Student: The target is an HNH domain-containing protein from Corynebacterium: MGRRKKMPVEVARVVGDRAAGRCEAMVFPVCTGGAEQLHHRKYRSRGGEHTVTNLVFICKACHDWAHAHPKESAEIGLSVHTWQEPGEVPVAYRGRPAVLDDAGGVTYSIMEG

The starting antibody Fv, numbered sequentially along each chain, is: VH: QITLKESGPTLVKPTQTLTLTCTFSGFSLSTIPVAVSWIRQPPGKALEWLASIYFNGRTYNNPSLKSRLTVTKDTSKNQVVLTMTNMDPVDTATYYCARMAMDPDTFEITAVWGQGTLVTVSS VL: DIQMTQSPSSLSTSVGDRVTITCRASQGIGDNVAWYQQKPGKAPKLLIYAASNLASGVASRFSGSGSGTDFTFTISSLQPEDVATYFCQQLYNQHLTFGQGTKLEIK

Co-folded model of the target and the binder:
């Protein structure tokens, strides 16, 4: 059992700046709007790390929903499997599929038309 | 302007399958947190949620009717389709489709409903 | 499966009166409640979301409050155009269950 690593200050800062106080999940109709909790997309118990691509800043309601709905969370990228890299797995970012990068960037997919 | 309109048969015999189409305009079912839901209302009775399809394509059905309901979408036609099997006279109701969405910037919830279509189930 | 129990089932009161309608959820749902108005022969209209937020274009005499399991919808001063049936709806998950409705009439 290894010692738990602390959240790097720089990672928390970049994720906080990306979120700008607003929930990054927006699970509908559950979302309450505010960025309240840091959520690991690859859970710590699955080897998830404190990285900008693995973290989303979300409201408590969205966080509770993601925990209660593991299959759907994986489908929309709010959770990722142990063999996946978070930076390569799209997440439903405020309602739009997007890939996150380590610099706090968000790259959206082409709109479904 | 966002609009939704229900279409399909107005009279169905018991045991038949009902197919209703919701044709919509003014939004995409894939670009923001949005859902299209089917809700019915027997005459003089309460609203009953039937099923929803979400922007990511996922569907949810009312557990009490789960095996009878199927919701699909056709994004090229701006349509959502409800199929309900084994119709019974107690299923006589006005059937609505409705859009509920959350503004990605303000988090405001909006809802827009179709006018509804009365479906009568009788022999 | 979240049930929404609404009361009263009907209400008859006078113009200018304060109207209160309640809704109880079968489990804690935070503030994830919406309230709808349905006038005779029309589709429902959203009035309140997130228990207390007034939807755009809705008159300020309508309000909502509550959290957890107990929710209240209020019309501060009833107007003739408020004759309608009112419904609560839970938004805590994707199973968008409604309360059974409250029919509001004017004496």
């Amino acid at each position: 059992m290894g010692r738990r690593k602390k959240m790097p200050v720089e990672v928390a800062r970049v994720v906080g700046d990306r979120a700008a106080g607003r929930c990054e999940a927006m699970v509908f109709p559950v979302c309450t709007g505010g960025a309240e909790q840091l959520h690991h997309r690859k859970y710590r118990s699955r080897g998830g790390e404190h990285t900008v691509t693995n973290l989303v800043f979300i409201c408590k309601a969205c966080h509770d929903w993601a925990h209660a709905h593991p299959k759907e969370s994986a489908e929309i990228g709010l959770s990722v499997h142990t063999w996946q890299e978070p930076g390569e797995v799209p997440v439903a970012y405020r309602g739009r599929p997007a890939v996150l990068d380590d610099a706090g960037g968000v790259t959206y997919s082409i709109m479904e038309g | 302007q966002i609009t939704l309109k229900e279409s399909g048969p107005t009279l169905v015999k018991p045991t038949q399958t009902l197919t209703l189409t919701c044709t919509f305009s003014g939004f995409s079912l894939s670009t923001i947190p949005v859902a299209v839901s089917w809700i019915r209302q027997p005459p003089g009775k309460a609203l009953e949620w039937l099923a929803s399809i979400y922007f990511n394509g996922r569907t949810y059905n009312n557990p009490s009717l789960k095996s009878r309901l199927t919701v699909t979408k056709d994004t090229s036609k701006n349509q959502v389709v409800l199929t309900m099997t084994n119709m019974d006279p107690v299923d006589t109701a006005t059937y609505y489709c409705a859009r509920m969405a959350m503004d990605p910037d303000t988090f405001e919830i909006t809802a827009v409903w179709g006018q509804g279509t009365l479906v009568t189930v009788s022999s | 499966d979240i049930q929404m129990t609404q009361s009263p089932s009907s209400l008859s009161t006078s113009v200018g009166d304060r109207v209160t309608i309640t809704c109880r959820a079968s489990q804690g749902i935070g503030d994830n409640v919406a309230w709808y108005q349905q006038k005779p022969g029309k589709a429902p209209k959203l009035l309140i979301y997130a228990a207390s937020n007034l939807a755009s274009g809705v008159a300020s005499r309508f309000s909502g409050s509550g959290s957890g399991t107990d929710f209240t919808f209020t019309i501060s001063s009833l107007q003739p155009e408020d004759v309608a049936t009112y419904f609560c709806q839970q938004l805590y998950n994707q199973h968008l269950t409604f309360g059974q409705g409250t029919k509001l009439e004017i004496k």

Tutor: Every structure and binding outcome here is predicted from modelled complexes, not measured.

Student: In the first round, do heavy-chain Tyr54 to Asn and Ala101 to Leu strengthen binding?

Tutor: No, predicted binding weakens. Tyr54 rests against target Phe28 and Pro29, while Ala101 only grazes Phe28. The variant cannot be placed reliably, so the lost ring and the added bulk are both suspects.

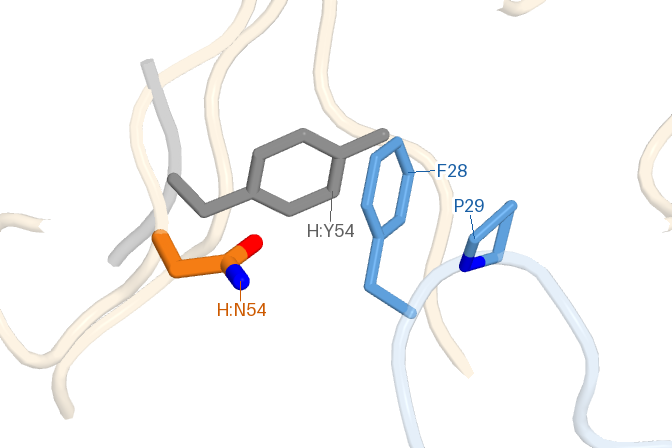
Heavy-chain Tyr54 to Asn near target Phe28 and Pro29, with the old side chain gray, the new orange and the target blue. Only one of the repeated predictions is pictured each time, with dashes for its possible hydrogen bonds; some don't hold up in repeat predictions, and the text doesn't count them.

Student: Is complex formation favoured or disfavoured by heavy-chain Arg58 to Gly?

Tutor: Disfavoured, in the prediction. This CDR-H2 arginine forms salt bridges with target Glu72 and Glu75. The new pose is uncertain, but glycine has no charge to offer that acidic pair.

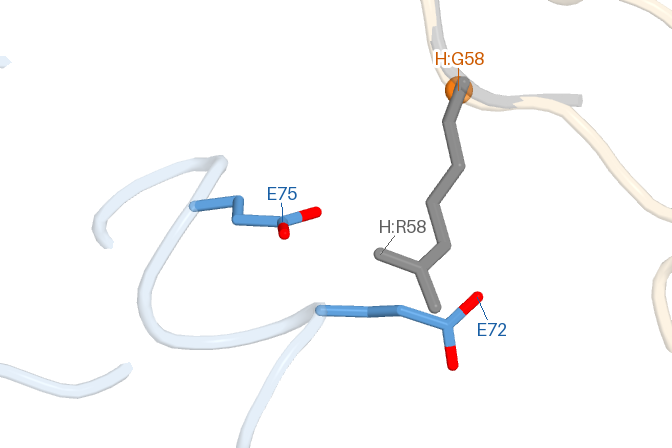
Heavy-chain Arg58 to Gly near target Glu72 and Glu75.

Student: Quick check on heavy-chain Asp105 to Arg: gain, loss, or wash?

Tutor: A predicted wash, so the starting design stays. Aspartate brushes target Arg22, and arginine hydrogen-bonds to it through its own backbone, which needs no particular side chain. Heavy-chain Pro33 also slips off target Gly95.

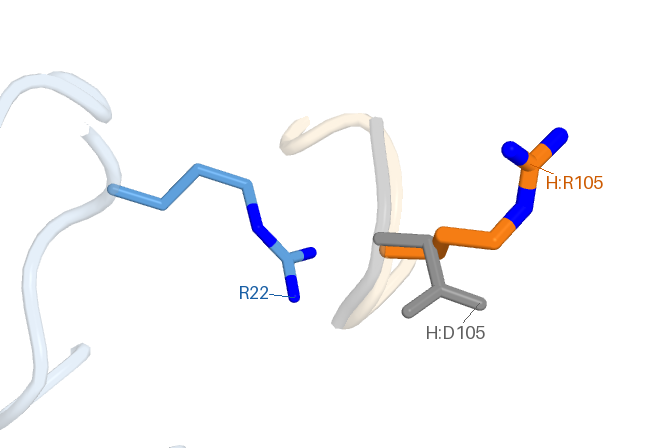
Heavy-chain Asp105 to Arg near target Arg22.

Student: Do light-chain Leu91 to Tyr and Gln94 to Trp bring stronger binding?

Tutor: No, modelled binding is far weaker. Both original CDR-L3 residues touch target Pro29, and Gln94 hydrogen-bonds to target Trp65 and the Phe28 backbone. Two large rings may not fit, though no dependable pose confirms that.

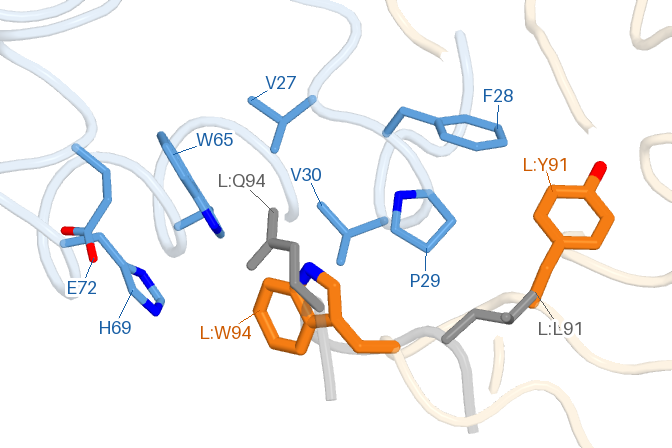
Light-chain Leu91 to Tyr and Gln94 to Trp near target Phe28, Pro29 and Trp65.

Student: Does heavy-chain Ile32 to Phe favour or disfavour the complex?

Tutor: It is predicted to favour it, giving the best design so far. Its own contacts don't explain why: isoleucine skims target Gly95, and phenylalanine makes no lasting contact. The effect may be indirect, since hydrogen bonds appear from the heavy-chain Pro104 backbone to target Arg22 and from light-chain Tyr92 to target Asp64, although some packing elsewhere is lost.

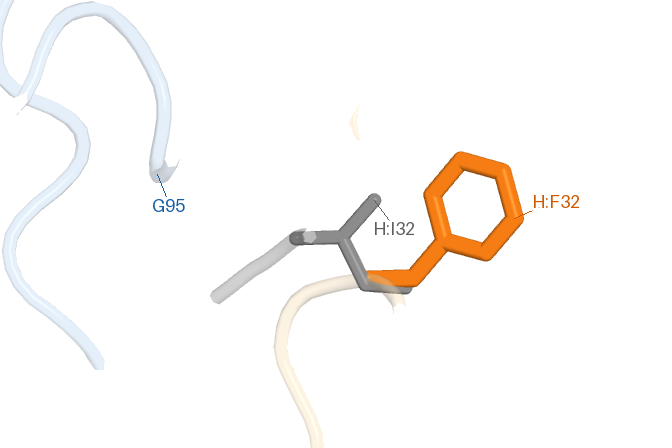
Heavy-chain Ile32 to Phe near target Gly95.

Student: On that design, heavy-chain Arg58 to His with light-chain Asn32 to Val: gain, loss, or wash?

Tutor: A computed loss. Histidine hydrogen-bonds to target Glu72 but gives up the salt bridges. Valine leans on target Val30 but cannot bond to its backbone as asparagine does. Either missing polar interaction could be responsible.

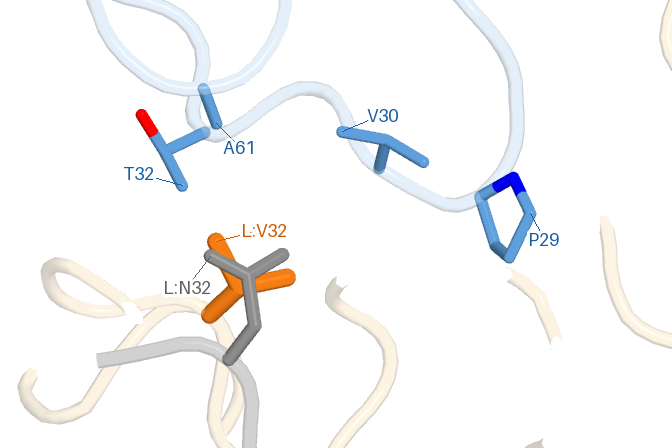
Light-chain Asn32 to Val near target Pro29 and Val30.

Student: Does heavy-chain Pro104 to Trp bind more strongly than the best design so far?

Tutor: No, binding is expected to weaken. Tryptophan reaches target Met26, but the backbone bond to target Arg22 goes, and heavy-chain Phe107 comes away from target Met26 and Cys31. The bulky ring may unsettle its CDR-H3 neighbour.

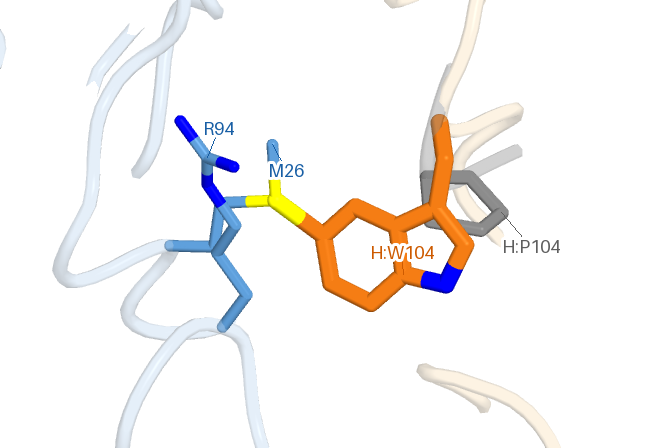
Heavy-chain Pro104 to Trp near target Met26 and Arg94.

Student: Is the complex favoured or disfavoured by heavy-chain Phe107 to Tyr plus light-chain Leu91 to His?

Tutor: Favoured in the model, and both swaps carry forward. Tyrosine keeps the ring against target Arg22, Met26, Cys31 and Gly33 and, now bearing a hydroxyl, hydrogen-bonds to target Arg94 and the Cys23 backbone. Histidine keeps leucine's contact with target Pro29 and bonds to its backbone. Both add polar contacts without sacrificing packing, so neither gets sole credit.

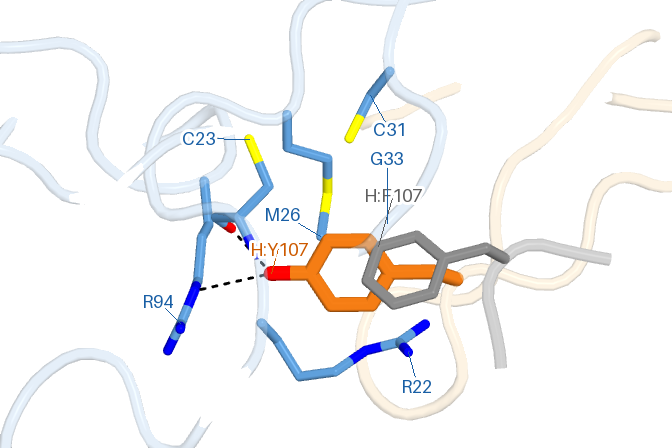
Heavy-chain Phe107 to Tyr near target Cys23, Met26 and Arg94.

Student: Heavy-chain Ala35 to Ile and Arg58 to His: gain, loss, or wash?

Tutor: A large predicted loss, with no trustworthy pose. Ala35 sits against target Phe28, where isoleucine may be too big. Histidine, shorter and mostly neutral, probably serves target Glu72 and Glu75 less well than arginine.

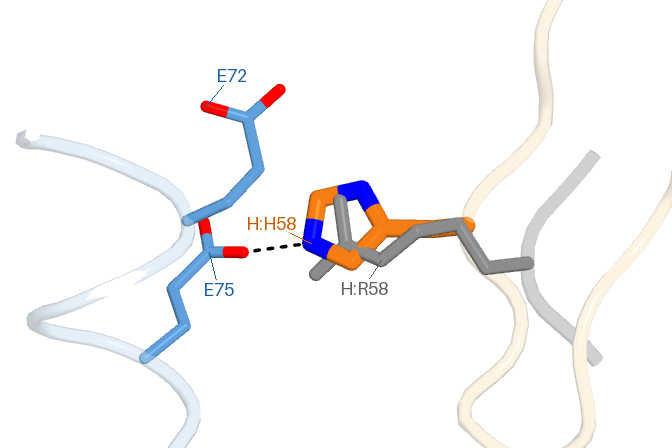
Heavy-chain Arg58 to His near target Glu72 and Glu75.

Student: Do heavy-chain Met100 to Ala and light-chain Asn32 to Gln tighten binding?

Tutor: No, computed binding weakens sharply. Alanine still meets target Phe28 but offers less surface than methionine, and the longer glutamine misses asparagine's bond to the target Val30 backbone. Heavy-chain Tyr107 also lets go of target Arg94, and light-chain Tyr92 of target Asp64.

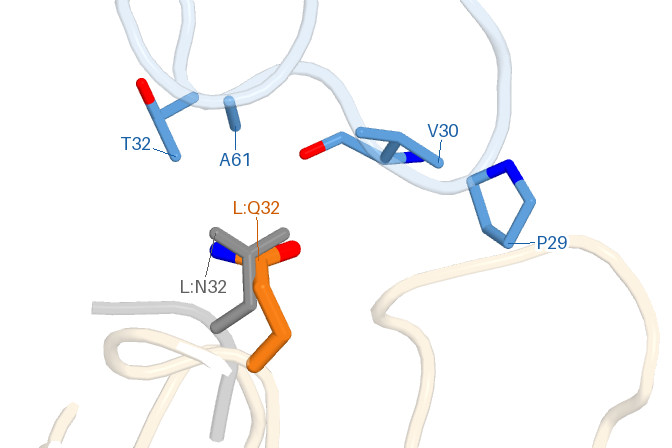
Light-chain Asn32 to Gln near target Pro29, Val30 and Thr32.

Student: Do heavy-chain Ser30 to Asp and light-chain Leu96 to Ile favour or disfavour the complex?

Tutor: They strongly disfavour it in the prediction. Local contacts explain little: neither serine nor aspartate holds the target, and isoleucine loses only a faint touch on target Pro29. Elsewhere, heavy-chain Tyr107 loses its bond to target Arg94 and light-chain Tyr92 its packing against target Asp64, suggesting a wider shift.

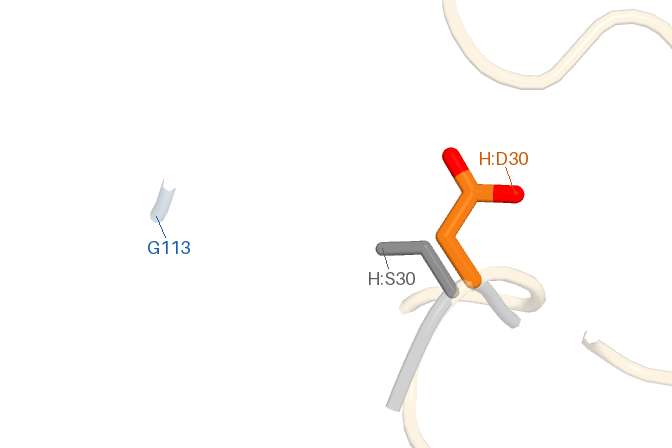
Heavy-chain Ser30 to Asp near target Gly113.

Student: What about heavy-chain Pro33 to Asn with light-chain Gly30 to Asn: gain, loss, or wash?

Tutor: A modelled gain, and the pair joins the best design so far. Heavy-chain Asn33 trades proline's contact with target Phe28 for a hydrogen bond to the target Arg94 backbone. In CDR-L1, where glycine holds nothing, Asn30 bonds to Lys60 and Asp64 on a target helix. Heavy-chain Phe32 also settles against target Arg96. This round cannot separate the two swaps.

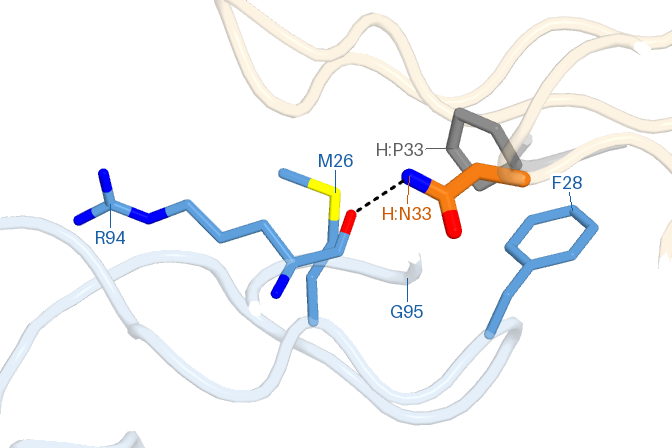
Heavy-chain Pro33 to Asn near target Phe28 and Arg94.

Student: Does stronger binding follow from heavy-chain Tyr107 to Phe and light-chain Asn30 to Ser?

Tutor: No, predicted binding drops. Phenylalanine keeps most of the packing but loses the bonds to target Cys23 and Arg94. Serine, perhaps too short, holds neither target Lys60 nor Asp64.

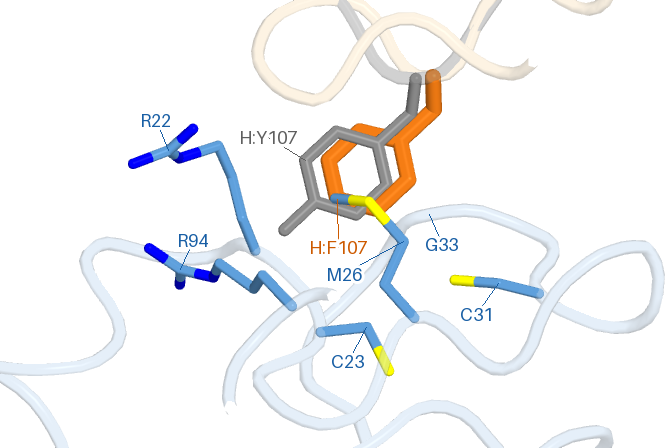
Heavy-chain Tyr107 to Phe near target Cys23 and Arg94.

Student: Is complex formation favoured or disfavoured by heavy-chain Tyr60 to Phe and Met102 to Tyr?

Tutor: Heavily disfavoured, as computed. Without its hydroxyl, residue 60 loses both its hydrogen bond and its packing with target Glu72. Tyr102 keeps methionine's partners and adds bonds to the target backbone from Pro29 to Cys31. Either those cannot repay the loss, or the larger ring carries its own cost.

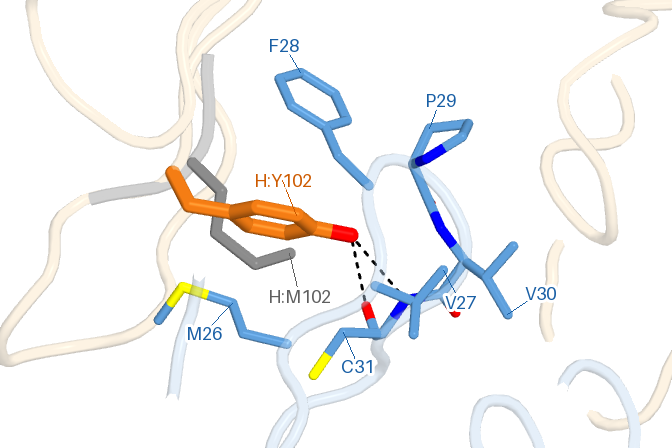
Heavy-chain Met102 to Tyr near target Met26 through Cys31.

Student: Quick check on heavy-chain Tyr54 to Trp: gain, loss, or wash?

Tutor: A predicted loss. Tryptophan still covers target Phe28 and Pro29 and even bonds to the Phe28 backbone, but heavy-chain Ala35 loses touch with Phe28. The larger ring may disturb a close fit.

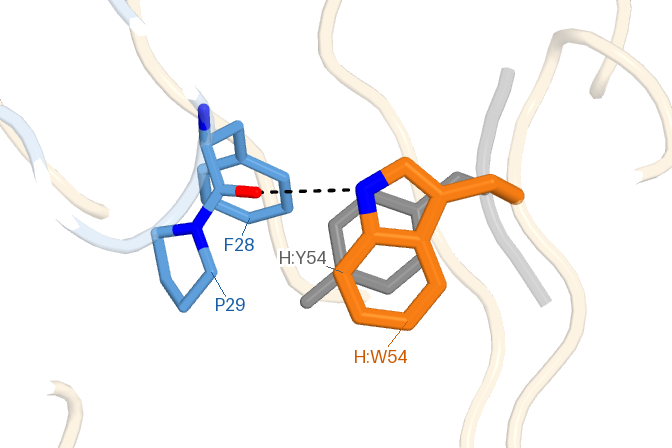
Heavy-chain Tyr54 to Trp near target Phe28 and Pro29.

Student: Does heavy-chain Tyr107 to Arg strengthen binding?

Tutor: No, modelled binding falls steeply. Of tyrosine's many partners only target Gly33 remains, and a new salt bridge from heavy-chain Asp105 to target Arg22 doesn't compensate. A flexible cation probably suits a site flanked by target Arg22 and Arg94 poorly.

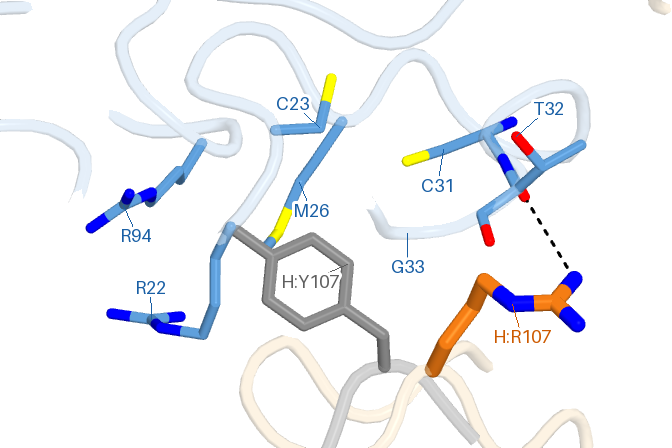
Heavy-chain Tyr107 to Arg near target Arg22, Gly33 and Arg94.

Student: Which design is best overall?

Tutor: The one combining heavy-chain Ile32 to Phe, Pro33 to Asn and Phe107 to Tyr with light-chain Gly30 to Asn and Leu91 to His. Its interface is confidently modelled, and it is predicted to bind far better than the start: VH: QITLKESGPTLVKPTQTLTLTCTFSGFSLSTFNVAVSWIRQPPGKALEWLASIYFNGRTYNNPSLKSRLTVTKDTSKNQVVLTMTNMDPVDTATYYCARMAMDPDTYEITAVWGQGTLVTVSS VL: DIQMTQSPSSLSTSVGDRVTITCRASQGINDNVAWYQQKPGKAPKLLIYAASNLASGVASRFSGSGSGTDFTFTISSLQPEDVATYFCQQHYNQHLTFGQGTKLEIK

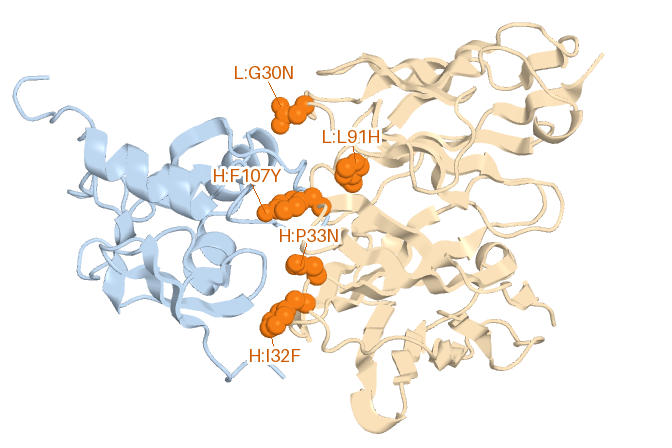
The final complex, with the target pale blue, the binder pale orange and changed side chains as orange spheres.

Student: So what does this target want from a binder?

Tutor: The predictions favour a snug fit around the target loop from Met26 to Cys31. Heavy-chain Ala35, Tyr54, Met100 and Met102 supply hydrophobic packing around target Phe28, while light-chain Asn32, His91 and Gln94 hydrogen-bond to the loop's backbone. Heavy-chain Tyr107 both packs and bonds alongside.

Further out, they favour heavy-chain Arg58 and Tyr60 at the target's Glu72 and Glu75 patch, aromatic Phe32 and polar Asn33 on the heavy chain near target Arg94 to Arg96, and light-chain Asn30 and Tyr92 bonding to the helix carrying target Asp64. Several of these preferences rest on paired swaps.

They disfavour stripping the charge from heavy-chain 58, arginine at heavy-chain 107, and tryptophan at heavy-chain 54 or 104. New hydrogen bonds look most useful when the surrounding contacts survive.